Researcher: The target is a DUF4274 domain-containing protein from Pseudomonas.

Target sequence: MEEPDLTPLILDVIREHLESATPADWHAYADGSNYSDNQPGLKWLLDQPSLEVATALTIYWNLGAAWYVAFEHVEQVDDAETFEMLRLIETRVQNGFYQGRSIWFDPMQSESARPDDYPDQPVNRPVPPAMLQVVNGTEYYDQELVQSEYDDGLPLHVSQRIHDLFDSL

Starting nanobody, numbered sequentially along the chain: DVQLQASGGGSVQAGGSLRLSCVASQNISPEYQNGWYRQVPGSQRERVALIVLKFTKYAGSVEGRFTISRDNAKNSIYLQMNNLKPEDSAVYYCRAQHEREYWGQGTQVTVSS

Modeller: The structures and binding effects described here may be plausible, but all are predicted rather than measured.

Researcher: Say we put Y32L and L53N into the binder. Y32 in CDR1 grazes target T7, and L53 in CDR2 brushes target I10, L11 and D37. Gain, loss, or no real change?

Modeller: A predicted loss, so the starting design remains the parent sequence. The variant has no reliable pose. Asparagine may suit the nonpolar I10 and L11 poorly, but either swap could be responsible.

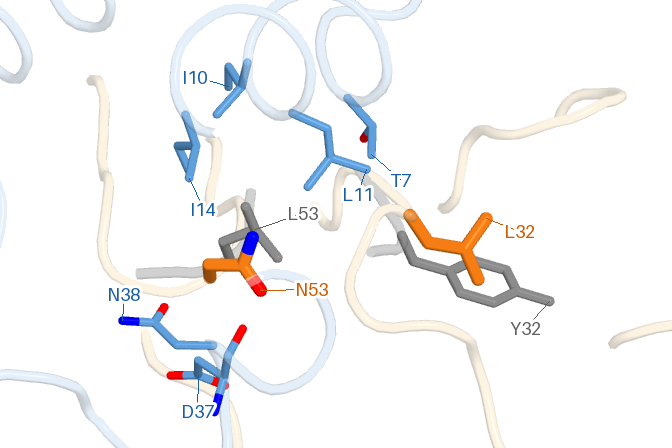
L53N and Y32L overlaid on the parent's pose near target T7, I10, L11 and D37, with old side chains gray, new ones orange and target residues blue. Dashes in these pictures mark polar contacts in a single prediction; the text goes by what most predictions agree on, which may be fewer bonds.

Researcher: Is L53F with Q97L a gain or a loss, in your view? Binder L53 has only those light contacts, while Q97 in CDR3 rests against target D5.

Modeller: A gain, as modelled, and this becomes the parent sequence. F53 fits against target T7, I10, L11 and D37, and L97 keeps the D5 contact. Elsewhere, binder L50 meets target F166, binder K54 gains a backbone hydrogen bond to target D37, and binder E101 leaves the like-charged target E2. The ring probably fills space that leucine leaves open, though neither swap is isolated.

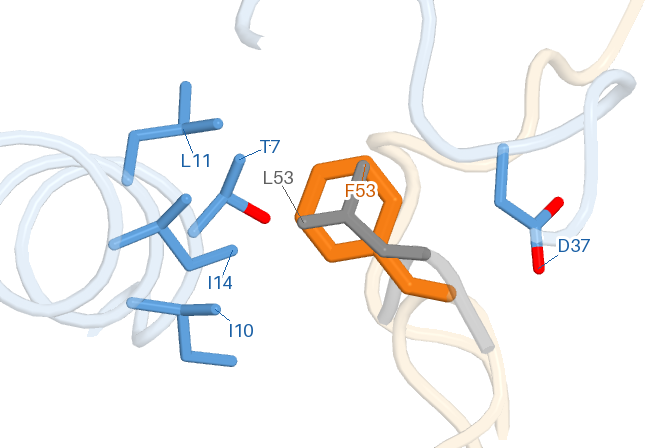
L53F beside target T7, I10, L11, I14 and D37.

Researcher: F53H changes the ring lying against target T7, I10, L11 and D37. Harmful or helpful?

Modeller: Very harmful, the prediction says. No dependable pose emerges. Histidine is smaller and more polar, which suggests that this helical patch needs hydrophobic surface and that a ring alone is not enough.

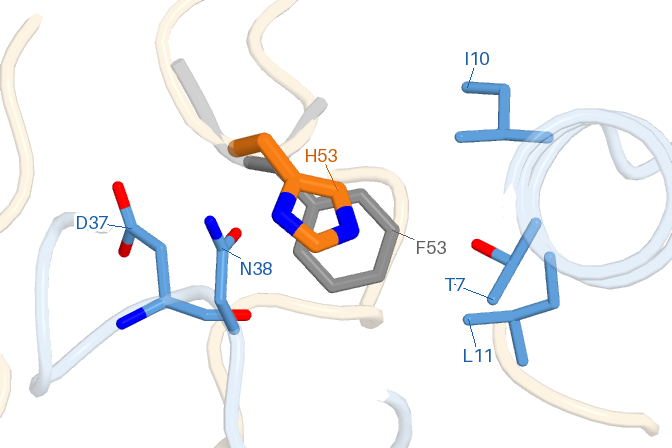
F53H with target T7, I10, L11, D37 and N38.

Researcher: Binder E31 in CDR1 touches target T7 and makes a backbone hydrogen bond to it. F55 in CDR2 lies against target I162 and F166. E31L with F55V: keep or toss?

Modeller: Toss; predicted binding worsens sharply, and the binder's placement becomes uncertain. Valine may be too short to cover I162 and F166, but E31L could contribute.

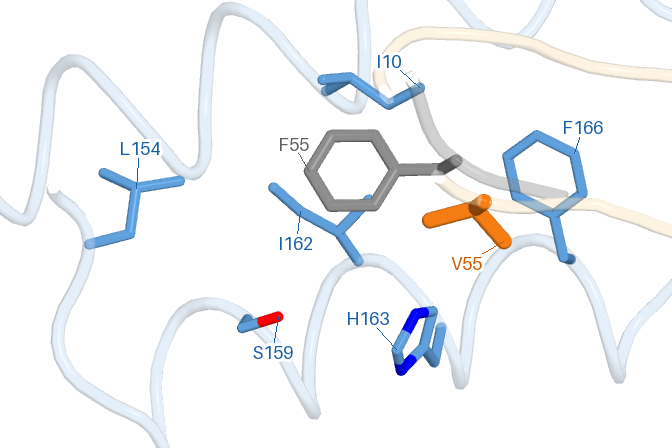
F55V near target I10, I162, H163 and F166.

Researcher: Say we introduce V52W and L97E. Binder V52 in CDR2 nestles among target T7, I10 and F166, and L97 touches target D5. Gain, loss, or no real change?

Modeller: A large computed loss, with no trustworthy pose. Tryptophan could overcrowd the space between the target's helices, and glutamate could repel D5. This step cannot separate the two.

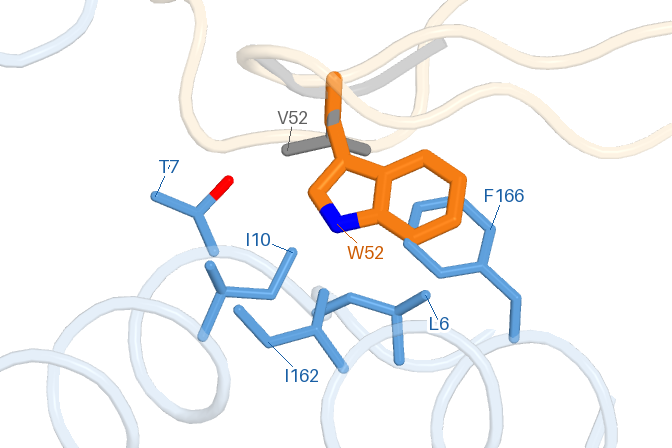
V52W overlaid on the parent's pose among target L6, T7, I10, I162 and F166.

Researcher: Do you see F53S with F55I as a gain or a loss? Binder F53 covers the patch around target I10 and L11, and F55 meets target I162 and F166.

Modeller: A heavy loss in the prediction. The binder finds no settled position, plausibly because removing both rings strips away much of its hydrophobic contact surface.

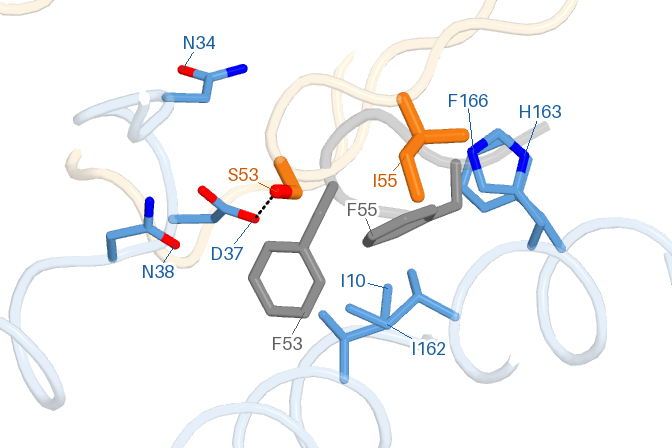
F53S and F55I with target I10, D37, I162 and F166.

Researcher: Binder E31 bonds to target T7. K54 in CDR2 has a salt bridge to target D151, a contact with D152 and its backbone bond to D37. Is E31Q with K54N harmful or helpful?

Modeller: Neither, by the prediction, so the parent sequence stays. Q31 keeps the T7 contacts, as might be expected of a backbone bond. N54 loses the salt bridge but keeps the D37 bond, touches target N34 and hydrogen-bonds to D152. The new contacts may offset the lost charge pairing.

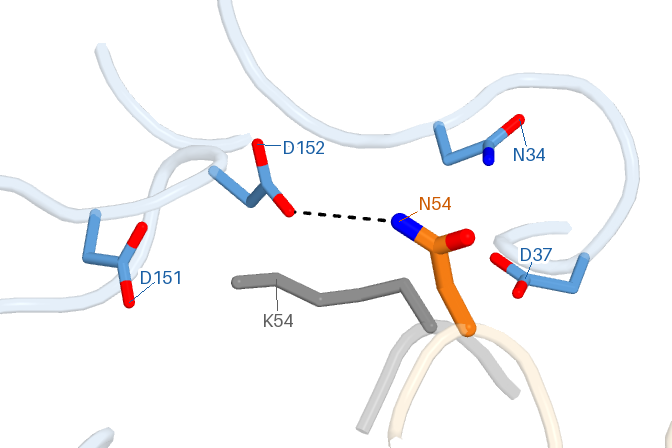
K54N beside target N34, D37, D151 and D152.

Researcher: Binder L50 in CDR2 leans on target F166, and F53 on target T7, I10, L11 and D37. L50I with F53R: keep or toss?

Modeller: Toss; modelled binding is far worse, and no pose is convincing. Arginine might pair with D37, but it would also bring charge against I10 and L11. Isoleucine's different branching may add to the cost.

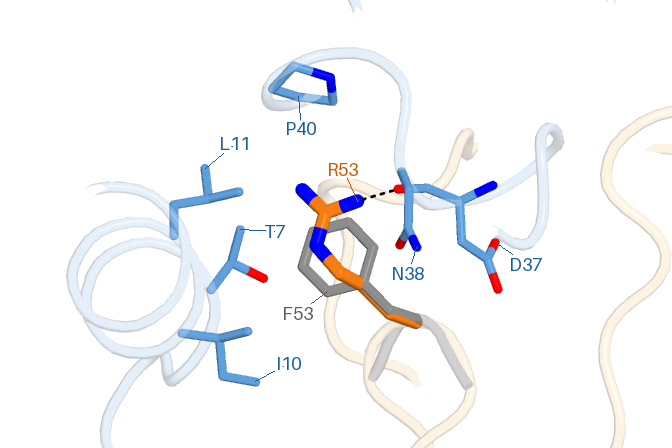
F53R near target T7, I10, L11 and D37.

Researcher: Say we pair F53R with P30H instead, giving up the same ring contacts along with the CDR1 proline that touches target D37. Gain, loss, or no real change?

Modeller: A predicted loss, again without a clear pose. That fits a preference for a hydrophobic residue at binder position 53, although losing proline may also loosen CDR1.

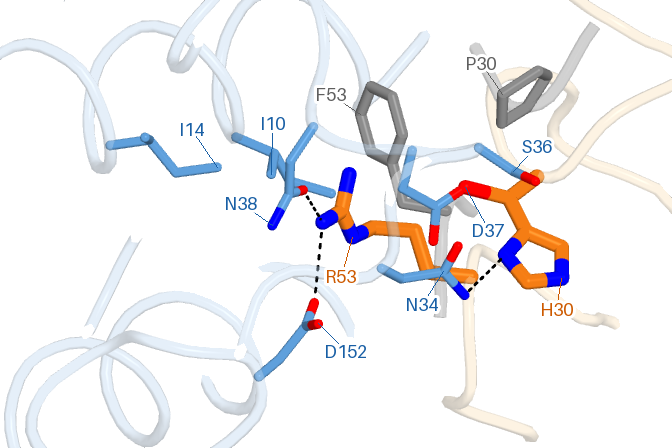
F53R and P30H with target I10, N34, S36 and D37.

Researcher: Binder Q33 in CDR1 touches target L6 and hydrogen-bonds to its backbone, while F55 covers target I162 and F166. Would you call Q33Y with F55S a gain or a loss?

Modeller: A large loss, as computed, with no reliable contacts to inspect. Tyrosine may be too bulky to reproduce glutamine's bond, and serine offers little to a hydrophobic patch. Either could explain it.

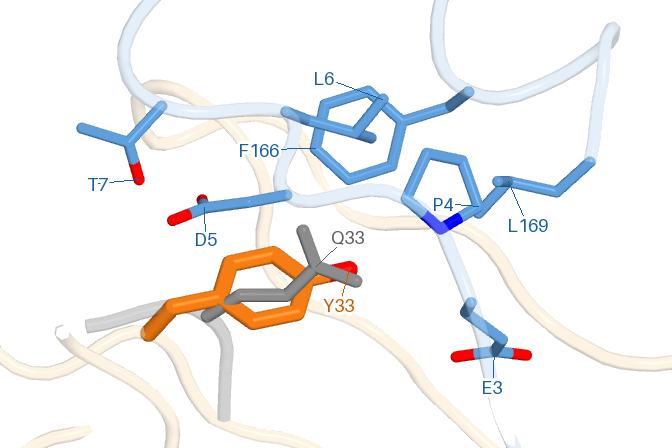
Q33Y overlaid on the parent's pose near target P4, D5, L6 and T7.

Researcher: Binder E101 in CDR3 has no consistent target contact in the parent sequence. Is E101I harmful or helpful?

Modeller: Predicted to be very harmful, leaving the pose uncertain. The contacts do not explain this. An effect on the shape of CDR3 is possible, but that is a guess.

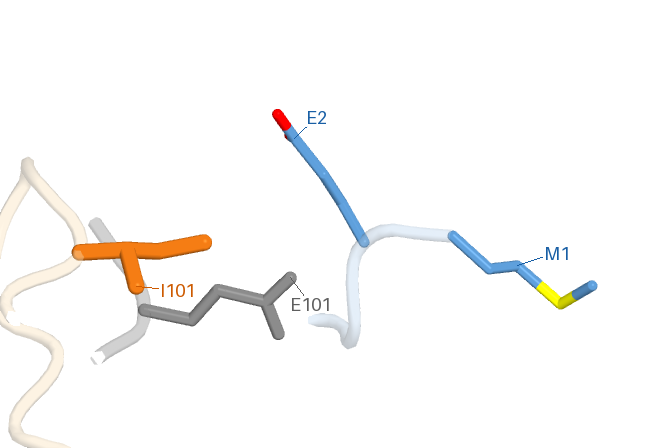
E101I with target M1 and E2.

Researcher: F55D with L97V, where binder F55 meets target I162 and F166 and L97 meets target D5: keep or toss?

Modeller: Toss; expected binding falls steeply, and there is no credible pose. Burying aspartate's charge against nonpolar side chains is probably costly, though the share due to L97V is unknown.

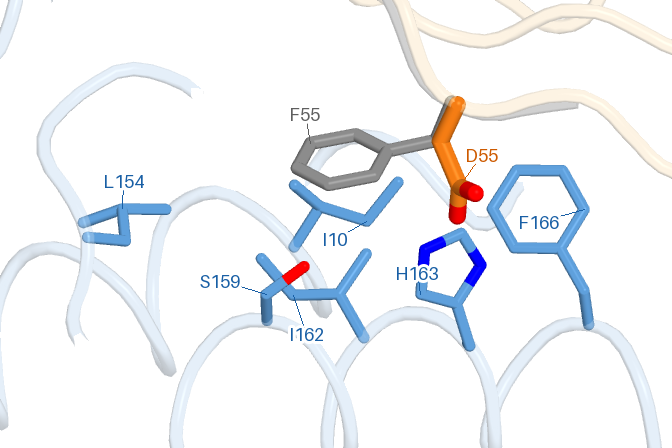
F55D overlaid on the parent's pose near target I10, I162, H163 and F166.

Researcher: Say we make F55Y alone, adding a hydroxyl to the ring on target I162 and F166. Gain, loss, or no real change?

Modeller: A predicted gain, and Y55 joins the parent sequence. It keeps both contacts and also reaches target H163, although binder K57 loses its salt bridge to target D167. No new hydrogen bond appears, so the benefit may come from covering more of the helix.

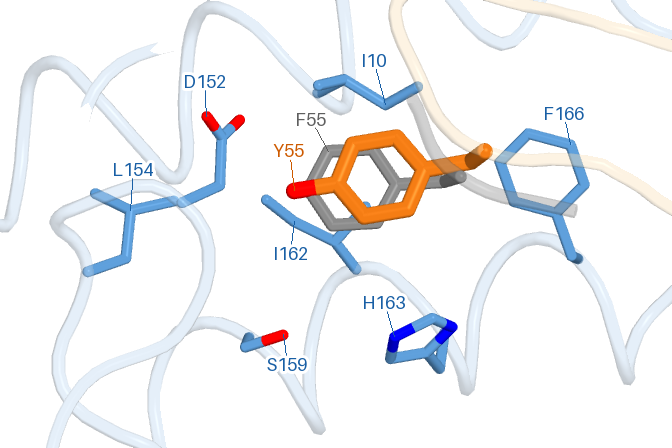
F55Y beside target I162, H163 and F166.

Researcher: Binder L50 rests against target F166. Is L50S a gain or a loss, in your view?

Modeller: A large modelled loss, with no well-defined pose. Small, polar serine probably cannot replace leucine's hydrophobic contact with the F166 ring.

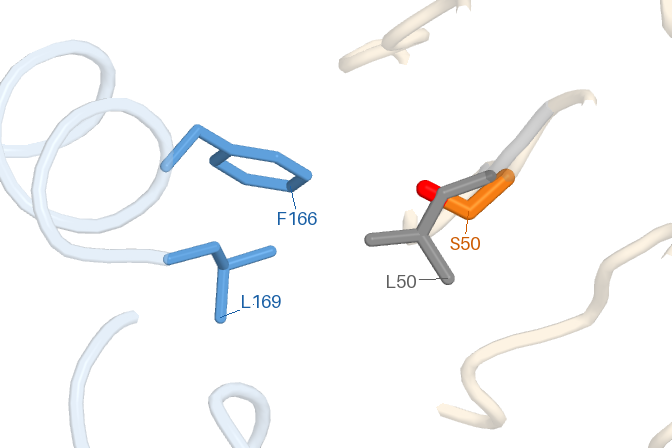
L50S overlaid on the parent's pose beside target F166 and L169.

Researcher: Binder Y55 spans target I162, H163 and F166. Is Y55A harmful or helpful?

Modeller: Very harmful, according to the prediction, and the binder cannot be placed reliably. Alanine removes the ring without adding charge or bulk, which points to lost packing as the cause.

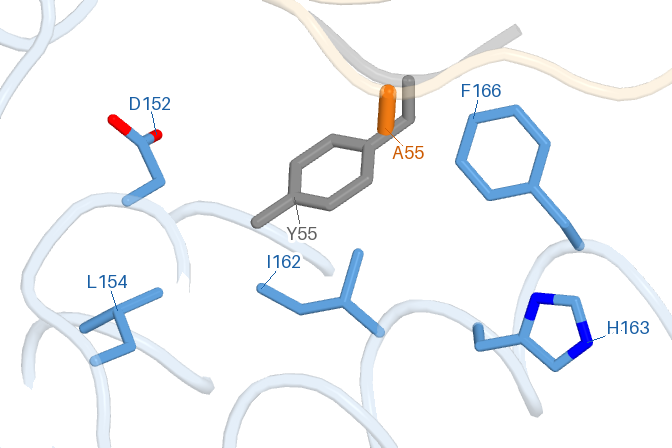
Y55A near target L154, I162, H163 and F166.

Researcher: Binder N34 in CDR1 has no lasting target contact, while binder K54 engages target D37, D151 and D152. N34M with K54H: keep or toss?

Modeller: Keep; predicted binding improves greatly, and both swaps enter the parent sequence. H54 sits against target N34, D37 and D152, retains the backbone bond to D37 and adds hydrogen bonds to both aspartates. The D151 salt bridge goes, as does one between binder R70 and target D37. Histidine seems to suit this polar patch by combining packing with hydrogen bonding. Binder M34 makes no steady contact, but it could help indirectly, so the credit belongs to the pair.

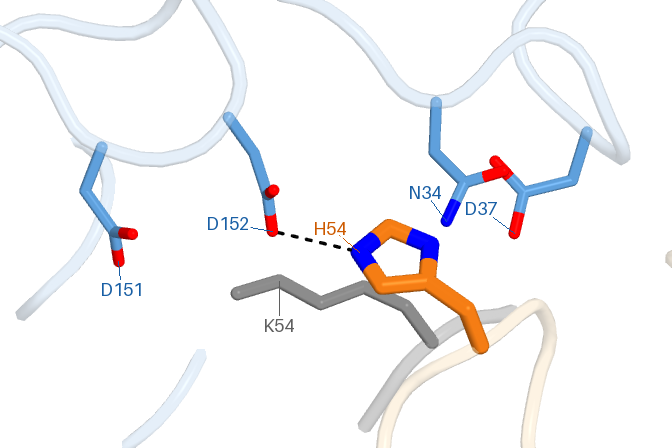
K54H among target N34, D37, D151 and D152.

Researcher: Binder Y55 now touches target I10 as well as I162, H163 and F166. Say we make Y55I. Gain, loss, or no real change?

Modeller: A large predicted loss. I55 retains only the F166 contact. Hydrophobicity alone seems insufficient here without the reach and flat face of a ring.

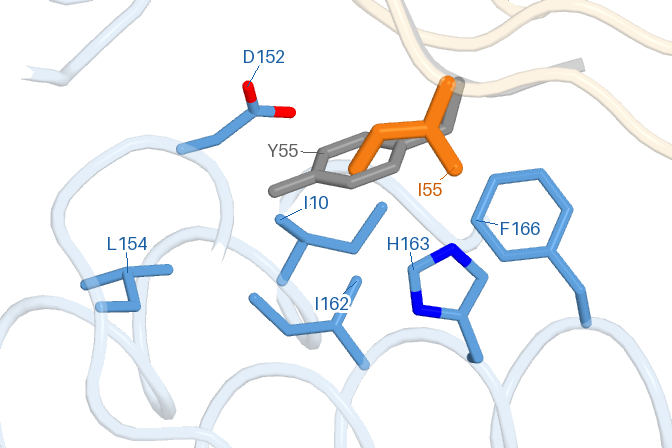
Y55I with target I10, I162, H163 and F166.

Researcher: Which design comes out best overall?

Modeller: The one carrying N34M, L53F, K54H, F55Y and Q97L. It is predicted to bind far better than the start, with a confidently modelled interface.

Its sequence: DVQLQASGGGSVQAGGSLRLSCVASQNISPEYQMGWYRQVPGSQRERVALIVFHYTKYAGSVEGRFTISRDNAKNSIYLQMNNLKPEDSAVYYCRALHEREYWGQGTQVTVSS

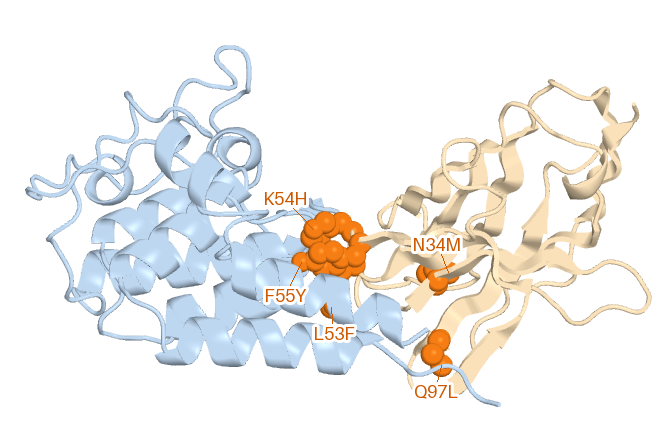
The whole final complex, with the target pale blue, the binder pale orange and the side chains that differ from the start as orange spheres.

Researcher: What does this target want from a binder?

Modeller: The predictions favor a hydrophobic CDR2 face against the target's helices. That means phenylalanine at binder position 53 for target I10 and L11, an aromatic at 55, preferably tyrosine, for target I162, H163 and F166, and leucine at 50 for F166. Position 52 probably needs to stay compact. At 54, hydrogen bonding to target D37 and D152 appears to matter more than a salt bridge, with histidine doing best alongside binder M34.

Polar contacts surround that core. Binder E31 makes a backbone bond to target T7, and binder Q33 bonds to the backbone of target P4 and L6. Binder Y37, R47 and R95 hold target E3, though no step tests them.

The predictions disfavor polar or charged replacements at binder position 53, serine at 50 and any loss of the ring at 55. Paired swaps also cast doubt on bulky rings at 33 and 52 and on an acid at 97, next to target D5. E101I is disfavored too, so a position without steady target contacts is not necessarily free to change.